Side-chain chemistry of a nanobody designed against thymidylate kinase

A surface that mixes acidic, basic and hydrophobic side chains poses an awkward problem, because a binder must cover the nonpolar groups while accommodating the charges beside them. The helices and loops at this site on thymidylate kinase from Bifidobacterium longum subsp. infantis presented such a surface to a nanobody (VHH). Every structure and effect on binding described here was computed, and none was measured.

Target sequence: MSGLFVSFEGVDGVGKTTQVERLRAYLEAQGRTVVVTREPGGTVLGKAIRQLLLHGVDGGAVDIAPRAEALLFAADRAQHVAETIRPALERGEVVITDRYLDSSLAYQAGGRELTPEEIRSLSMWATNNLLPDRTYLLDMDPALSHNRLEHAEDRMESAGSDFQSRTRQAFLDLAAAEPNRFHVIDASQSIEQVWSAIEADIQTLLRDNVADVDTVMARSGASTGAVTMGGVR

Starting nanobody: EVQLVESGGRLVRTGGSLRLSCAASGSTVRALAVGWFRQAPGKEREVVALIQPFSDNTWHADFVKGRFTISRDNAKNTVYLQMNSLKPEDTAVYYCAARSRLTEKSYWGQGTQVTVSS

Predicted complex (target, then binder):
Amino acid sequence: MSGLFVSFEGVDGVGKTTQVERLRAYLEAQGRTVVVTREPGGTVLGKAIRQLLLHGVDGGAVDIAPRAEALLFAADRAQHVAETIRPALERGEVVITDRYLDSSLAYQAGGRELTPEEIRSLSMWATNNLLPDRTYLLDMDPALSHNRLEHAEDRMESAGSDFQSRTRQAFLDLAAAEPNRFHVIDASQSIEQVWSAIEADIQTLLRDNVADVDTVMARSGASTGAVTMGGVR
Amino acid sequence: EVQLVESGGRLVRTGGSLRLSCAASGSTVRALAVGWFRQAPGKEREVVALIQPFSDNTWHADFVKGRFTISRDNAKNTVYLQMNSLKPEDTAVYYCAARSRLTEKSYWGQGTQVTVSS
């Protein structure tokens, strides 16, 4: 089986962690080796970069310029791809990352100094053009967010719809631009309903993953030349 | 570990002004989504204003729009709520809350009392 690269995206508090764990368990039950990772901080270098982004320099006394900030996120991503993601994919493993380049586009682009095109170009260069095979965008409709919090003490999650409206729209715009890569899922549904949508979609990817191997094998039988196939079982 | 400490709540007269402070430690406030919330006696906690991480984008509830302004001072690692044209219905305990974009953990301060008298 060839490697499979999956990312989860969305604003904070939409249930990404729960669904990542369910997907990992499902894929392991299907006999796949799964690497679960995240950005920033998916490597030793990335953890140092995450500390800079989280705590700042000199205890937070020195502000990090927006361009430097974008470069730090891209450097984390470059190392993550080189050290963790691409090697796992070459072994035929499944990589599930909690956030990837779409998070930089949704959170960092559109300010005074950073255009979407600049952020995208930076991330594509940093990753040598590696994109996920599927991006699950967990999307929460602002009008429905309060209905989930019957007795919740998590008031930050309740306010998330208005709080994150600009970032939410940025993610939705990304999904509209790449409809074959993105799968948008209504996160206002129950945990089980969200999982059911992911399960149905990942089964399509697993079928295509097997078909890719079969296609290569068929082509090898039709002509000369060995074809090296990573991680085929 | 992120900690949030509110200060500045006190008694003020109707029409007065007050600035609340939310001092953060354990993370730069730049990496935090920060919000001001309030809870009046016998009422549910409600969001007042929010500021996004890694940007200067803000949001204010309609009931305070034009009167309250959230801001962030990265050098002091502090988020402010400037409260103008105060009304008796603004009387509440005001809470600072944050969610780290990087760790996705949420944190709450202890609250500071604001009382607006006629």

Residues were numbered sequentially along each chain, without an antibody numbering scheme. Each step applied a mutation to the best design so far, called the reference, and was judged against it. The first reference was the starting nanobody, which could not be placed reliably on the target.

1. S27M replaced a small polar residue in CDR1 with a flexible, nonpolar one. Without a reliable pose, the serine had no assignable partners. Predicted binding was essentially unchanged, and the starting design remained the reference. The placement of the mutant was also uncertain.

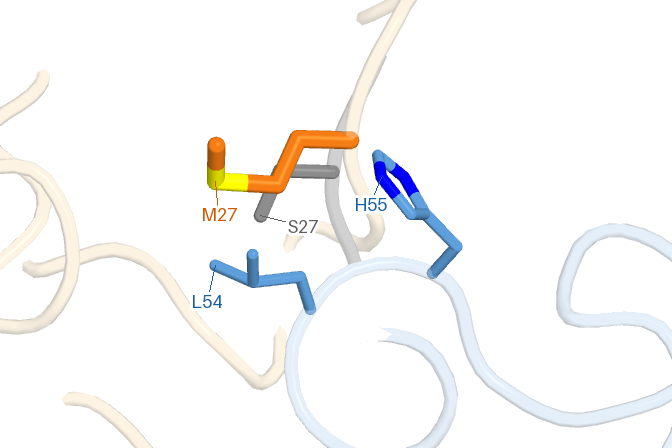
S27M is shown near target L54 and H55, with the old side chain in gray, the new one in orange and target residues in blue. The close-ups each come from a single predicted structure, whose polar contacts are dashed; the text counts only contacts that most of the models share.

2. S27I put a branched hydrophobic residue in place of the same serine, whose contacts were still unknown. Predicted affinity stayed about level, and the mutation was not kept. No dependable pose emerged, and the two substitutions suggested that hydrophobicity here was not enough to anchor the nanobody.

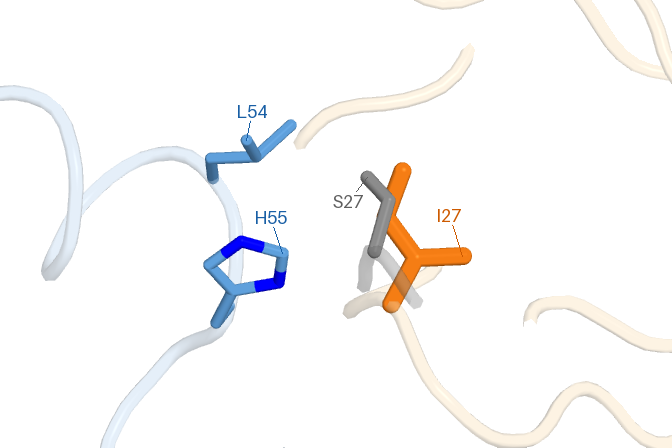
S27I is shown with target L54 and H55.

3. A98F introduced an aromatic ring at the start of CDR3, where the alanine had no established partners. The mutant was predicted to bind more weakly and was discarded. Its pose was unresolved, so no particular contact explained the loss.

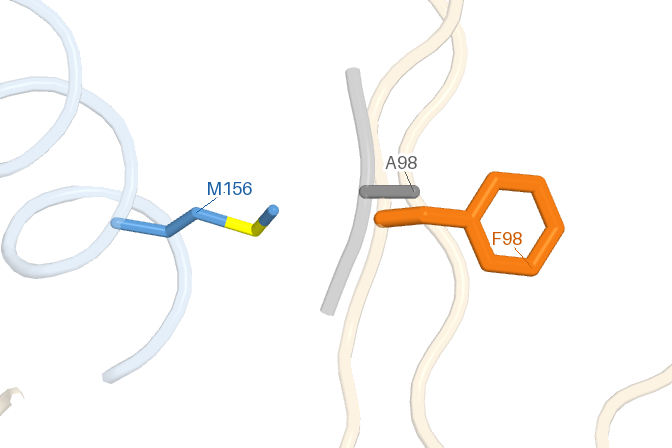
A98F is shown beside target M156.

4. R99Y exchanged a CDR3 arginine, whose contacts were likewise undefined, for a neutral aromatic residue. Predicted binding was about the same, and the arginine stayed. The complex remained too uncertain to interpret.

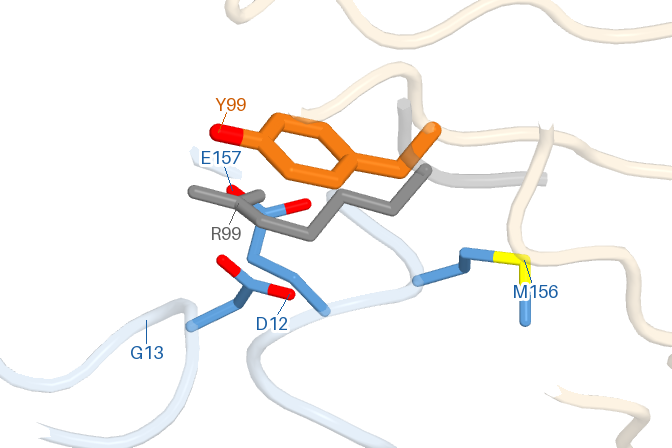
Binder mutation R99Y is shown with target D12, G13, M156 and E157.

5. A98I gave the CDR3 alanine, still without known partners, a larger aliphatic side chain. Predicted affinity fell, leaving the reference as it was. Again there was no trustworthy pose. Since phenylalanine had also been unfavorable, this position may have had little room for bulk.

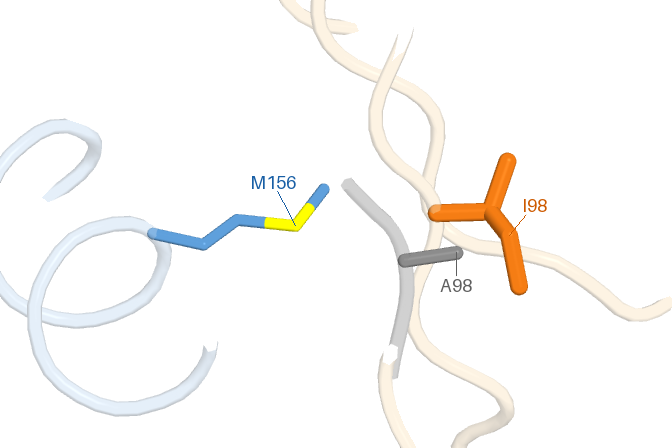
A98I is shown beside target M156.

6. G35W placed an indole at the end of CDR1, where glycine had offered no side chain and no contacts could be assigned. Predicted affinity rose, and the mutant became the reference. The nanobody now adopted a defined pose, with W35 resting against target M156 and G160. The broad ring probably supplied a surface around which the interface could settle.

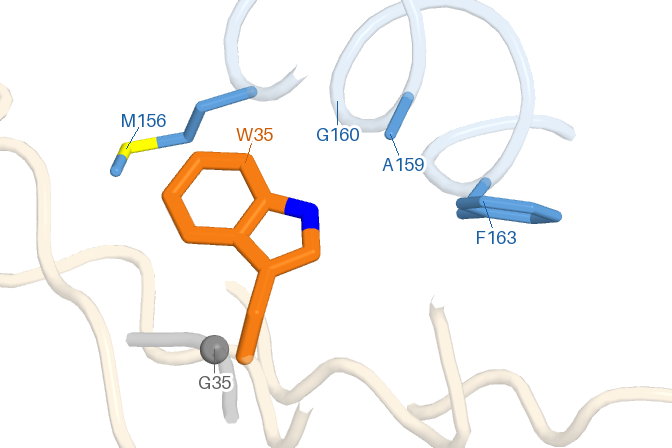
G35W is shown with target M156, A159, G160 and F163.

7. R101M removed a positive charge from CDR3. The arginine had formed a salt bridge with target D12, but also lay against the similarly charged target R99. Predicted binding was slightly improved, and the mutation was carried forward. M101 touched target R99 and Y107. Relief of repulsion, together with nonpolar contact, may have just outweighed the lost salt bridge.

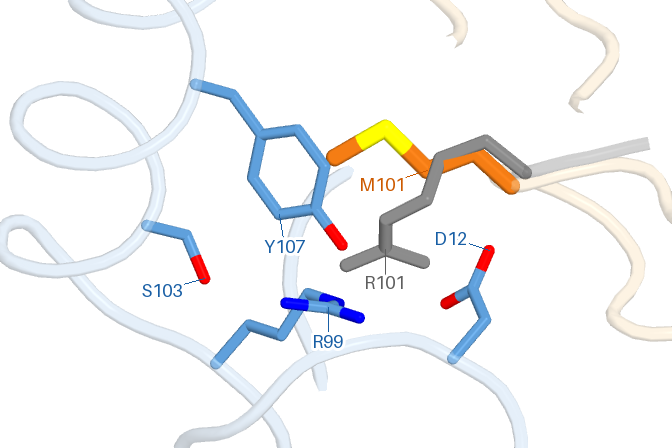
R101M is shown with target D12, R99, S103 and Y107.

8. W35G restored the CDR1 glycine, removing the ring that lay on target M156 and G160. The reversion was predicted to diminish binding, so tryptophan was retained. Glycine made no persistent contact. Binder V47, Q52 and N57 also lost their respective contacts with target F163, Q164 and R166, while binder A33 met target F163 and binder R45 approached the like charge of target R155. A large side chain at position 35 thus appeared to support the interface beyond its immediate neighbors.

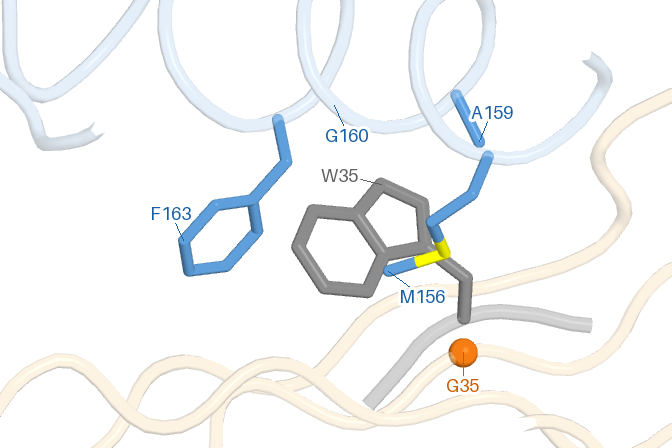
W35G is shown with target M156, A159, G160 and F163.

9. T28E brought a longer, charged side chain into CDR1. The threonine had nestled against target L54 and H55, with a hydrogen bond joining its backbone to that of L54. Predicted affinity fell sharply, and the mutation was rejected. The nanobody could no longer be positioned with confidence. Such a close backbone approach plausibly left neither the space nor the access to water that a carboxylate needs.

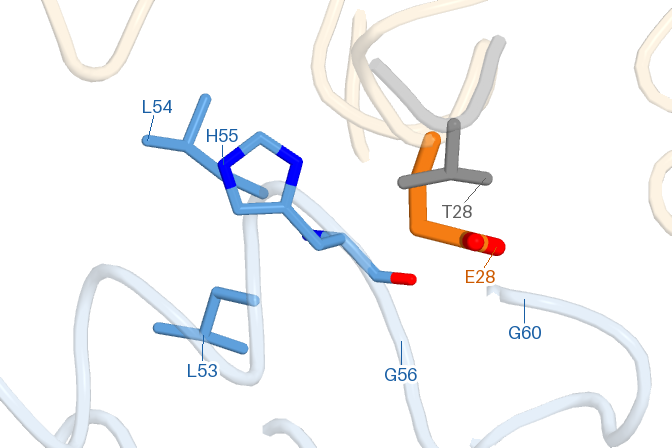
T28E is shown with target L53, L54, H55, G56 and G60.

10. A33E added a carboxylate at a CDR1 position where alanine had made no consistent contact. This mutant was predicted to bind more tightly and became the reference. The pose shifted: binder W35 left target M156 and G160 for H146, framework F37 gained target H146 and L149, and framework V47 lost target F163. E33 itself lay near target D12, a pairing of like charges that did not explain the gain. The benefit may instead have come from the new seating of the aromatic residues.

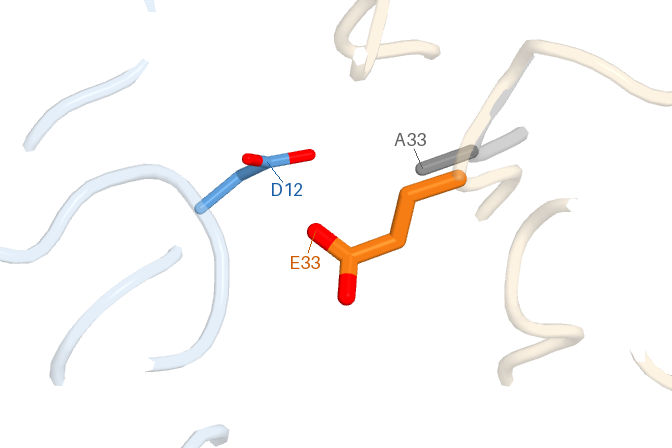
A33E is shown beside target D12.

11. S106W greatly enlarged a CDR3 residue that had touched target L149 and E150. Predicted binding was reduced, and the serine was kept. W106 retained L149 but not E150. Binder E33 and W35 gained hydrogen bonds to target H146, yet binder F37 and V47 lost contact with that histidine, and binder T28 no longer lay against target L54. The added bulk seemed to disturb packing at several places.

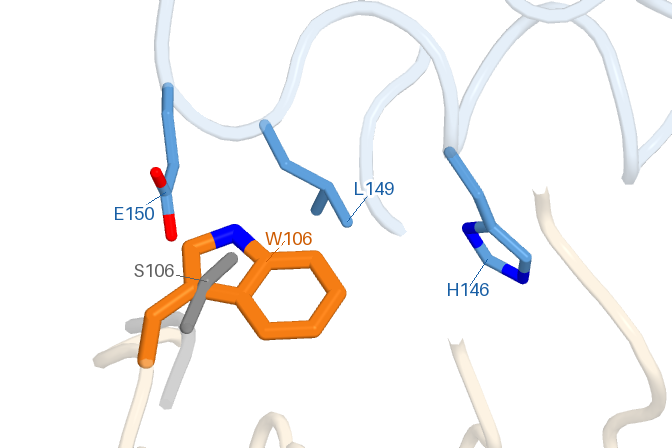
S106W is shown with target H146, L149 and E150.

12. W35R substituted a long cationic side chain for the CDR1 indole, which by then lay against target H146 and L149. Predicted affinity hardly moved, and the reference kept W35. In a shifted pose, R35 touched target M156 and formed a salt bridge with target D162, while binder F37 exchanged target H146 and L149 for A159. The new interactions apparently compensated for the old, suggesting that a large residue here need not be aromatic.

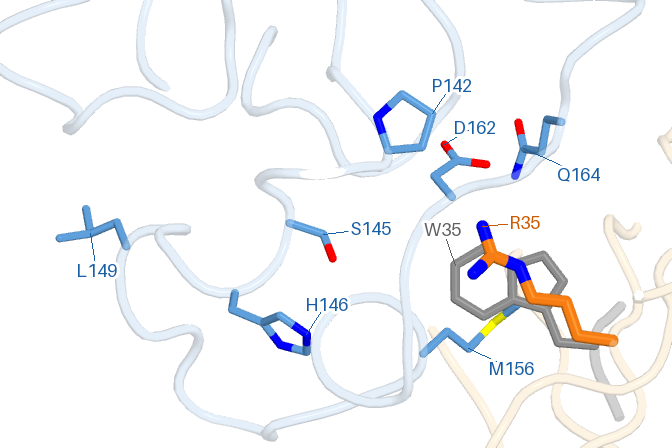
W35R is shown with target P142, S145, H146, L149, M156, D162 and Q164.

13. L102E made a hydrophobic CDR3 residue acidic. The leucine had contacted target P40, R50, L53 and L54, and its backbone had formed a hydrogen bond to R50. The mutation was predicted to boost binding and was adopted into the reference. E102 stayed against target L54 and made a hydrogen bond to target H55. Elsewhere, binder F54 reached target L54 and binder N77 reached target A61, although binder M101 lost contact with target D12 and Y107. Glutamate probably suited this spot because its methylene groups could meet the leucine while its tip engaged the histidine, though the other new contacts may have contributed.

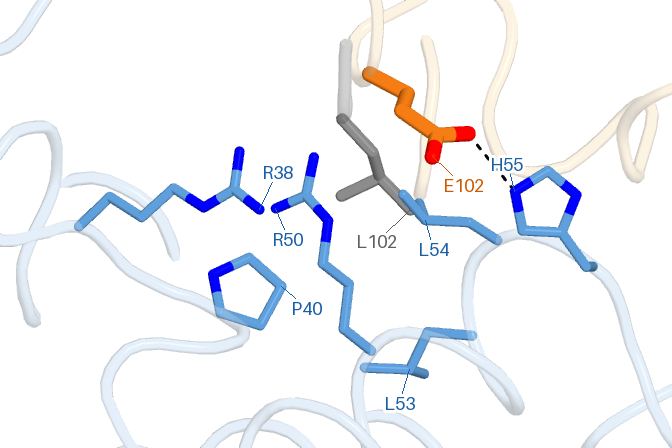
L102E is shown with target R38, P40, R50, L53, L54 and H55.

14. N57E replaced a CDR2 amide that had leaned on target R166 and formed hydrogen bonds with both R166 and T167. Predicted binding was effectively unchanged, so the asparagine remained. E57 bonded to target S165 and T167 and to the backbone of R166 and T167. The pose also moved, taking binder W35 off target H146 and binder F37 off both H146 and L149. Local polar gains may have been offset by this rearrangement.

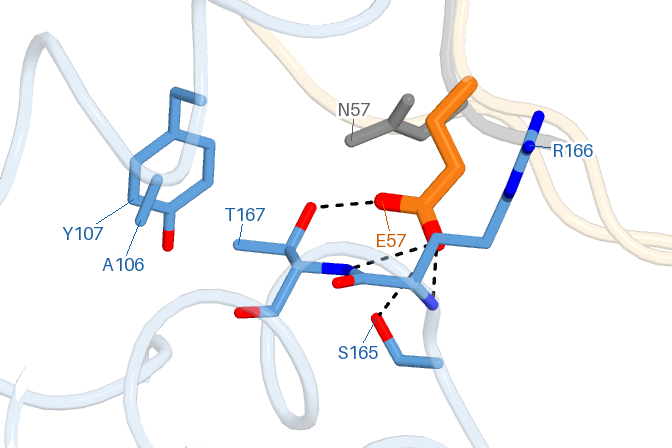
N57E is shown with target A106, Y107, S165, R166 and T167.

15. R99Y recurred in CDR3, now within a defined interface. The binder arginine had lain along target D12, G13 and L149, with hydrogen bonds to the backbone of D12 and to both the backbone and side chain of S145. Predicted affinity held roughly steady, and the reference stood. Y99 touched target D12 and R155 without those bonds. Binder E33 gained a salt bridge to target R155, binder W35 moved from target H146 to R155 and M156, and binder F37 lost target H146 and L149. One set of interactions seemed to have been traded for another of similar value.

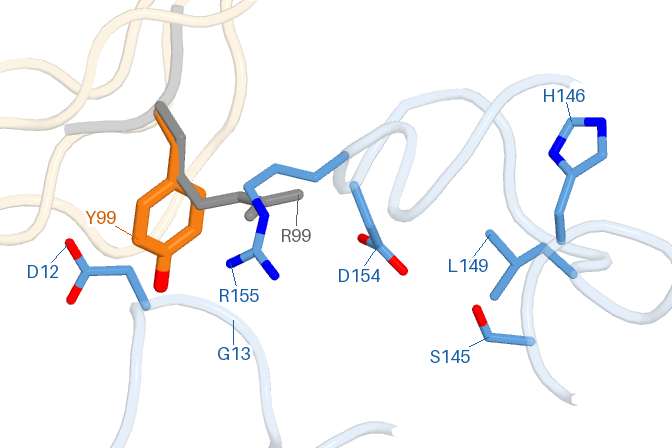
Binder mutation R99Y is shown with target D12, G13, S145, H146, L149, D154 and R155.

The best design overall was the reference established at step 13, A33E+G35W+R101M+L102E. Its predicted binding was far better than that of the starting nanobody, and its interface was modelled with moderate confidence.

Final nanobody: EVQLVESGGRLVRTGGSLRLSCAASGSTVRALEVWWFRQAPGKEREVVALIQPFSDNTWHADFVKGRFTISRDNAKNTVYLQMNSLKPEDTAVYYCAARSMETEKSYWGQGTQVTVSS

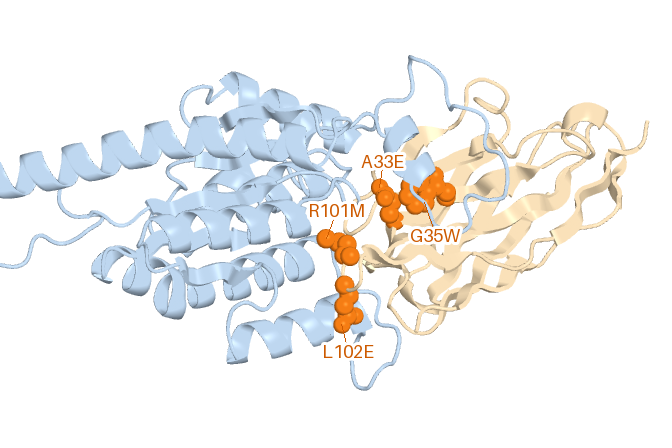
The whole final complex is shown with the target in pale blue, the binder in pale orange and the side chains that differ from the start as orange spheres.

Against this target, the predictions favored a large side chain at binder position 35, where tryptophan outperformed glycine and arginine did about as well as tryptophan. In the final model, W35 and framework F37 covered target H146 and L149, with binder S106 and W108 also meeting L149. Another patch, around target L54 and H55, favored compact threonine over glutamate at binder position 28, but glutamate over leucine at 102. Neutral methionine was slightly preferred to arginine at 101, beside target R99. Glutamate was preferred to alanine at 33, possibly through its effect on the pose.

Other contacts were modelled but never tested by mutation. Binder F54 lay against target L53, L54 and F73, binder L50 and W59 covered target F163, and binder R30 and D56 formed salt bridges with target E69 and R112, respectively. The hydrogen-bonding binder residues N57 and R99 could give way to glutamate and tyrosine with little predicted effect.

The predictions argued most strongly against glutamate at position 28, and also against glycine at 35, tryptophan at 106 and, at least in the starting design, bulky residues at 98. They favored a binder that covered both patches with substantial side chains while keeping small residues at its close approaches to target L54 and L149.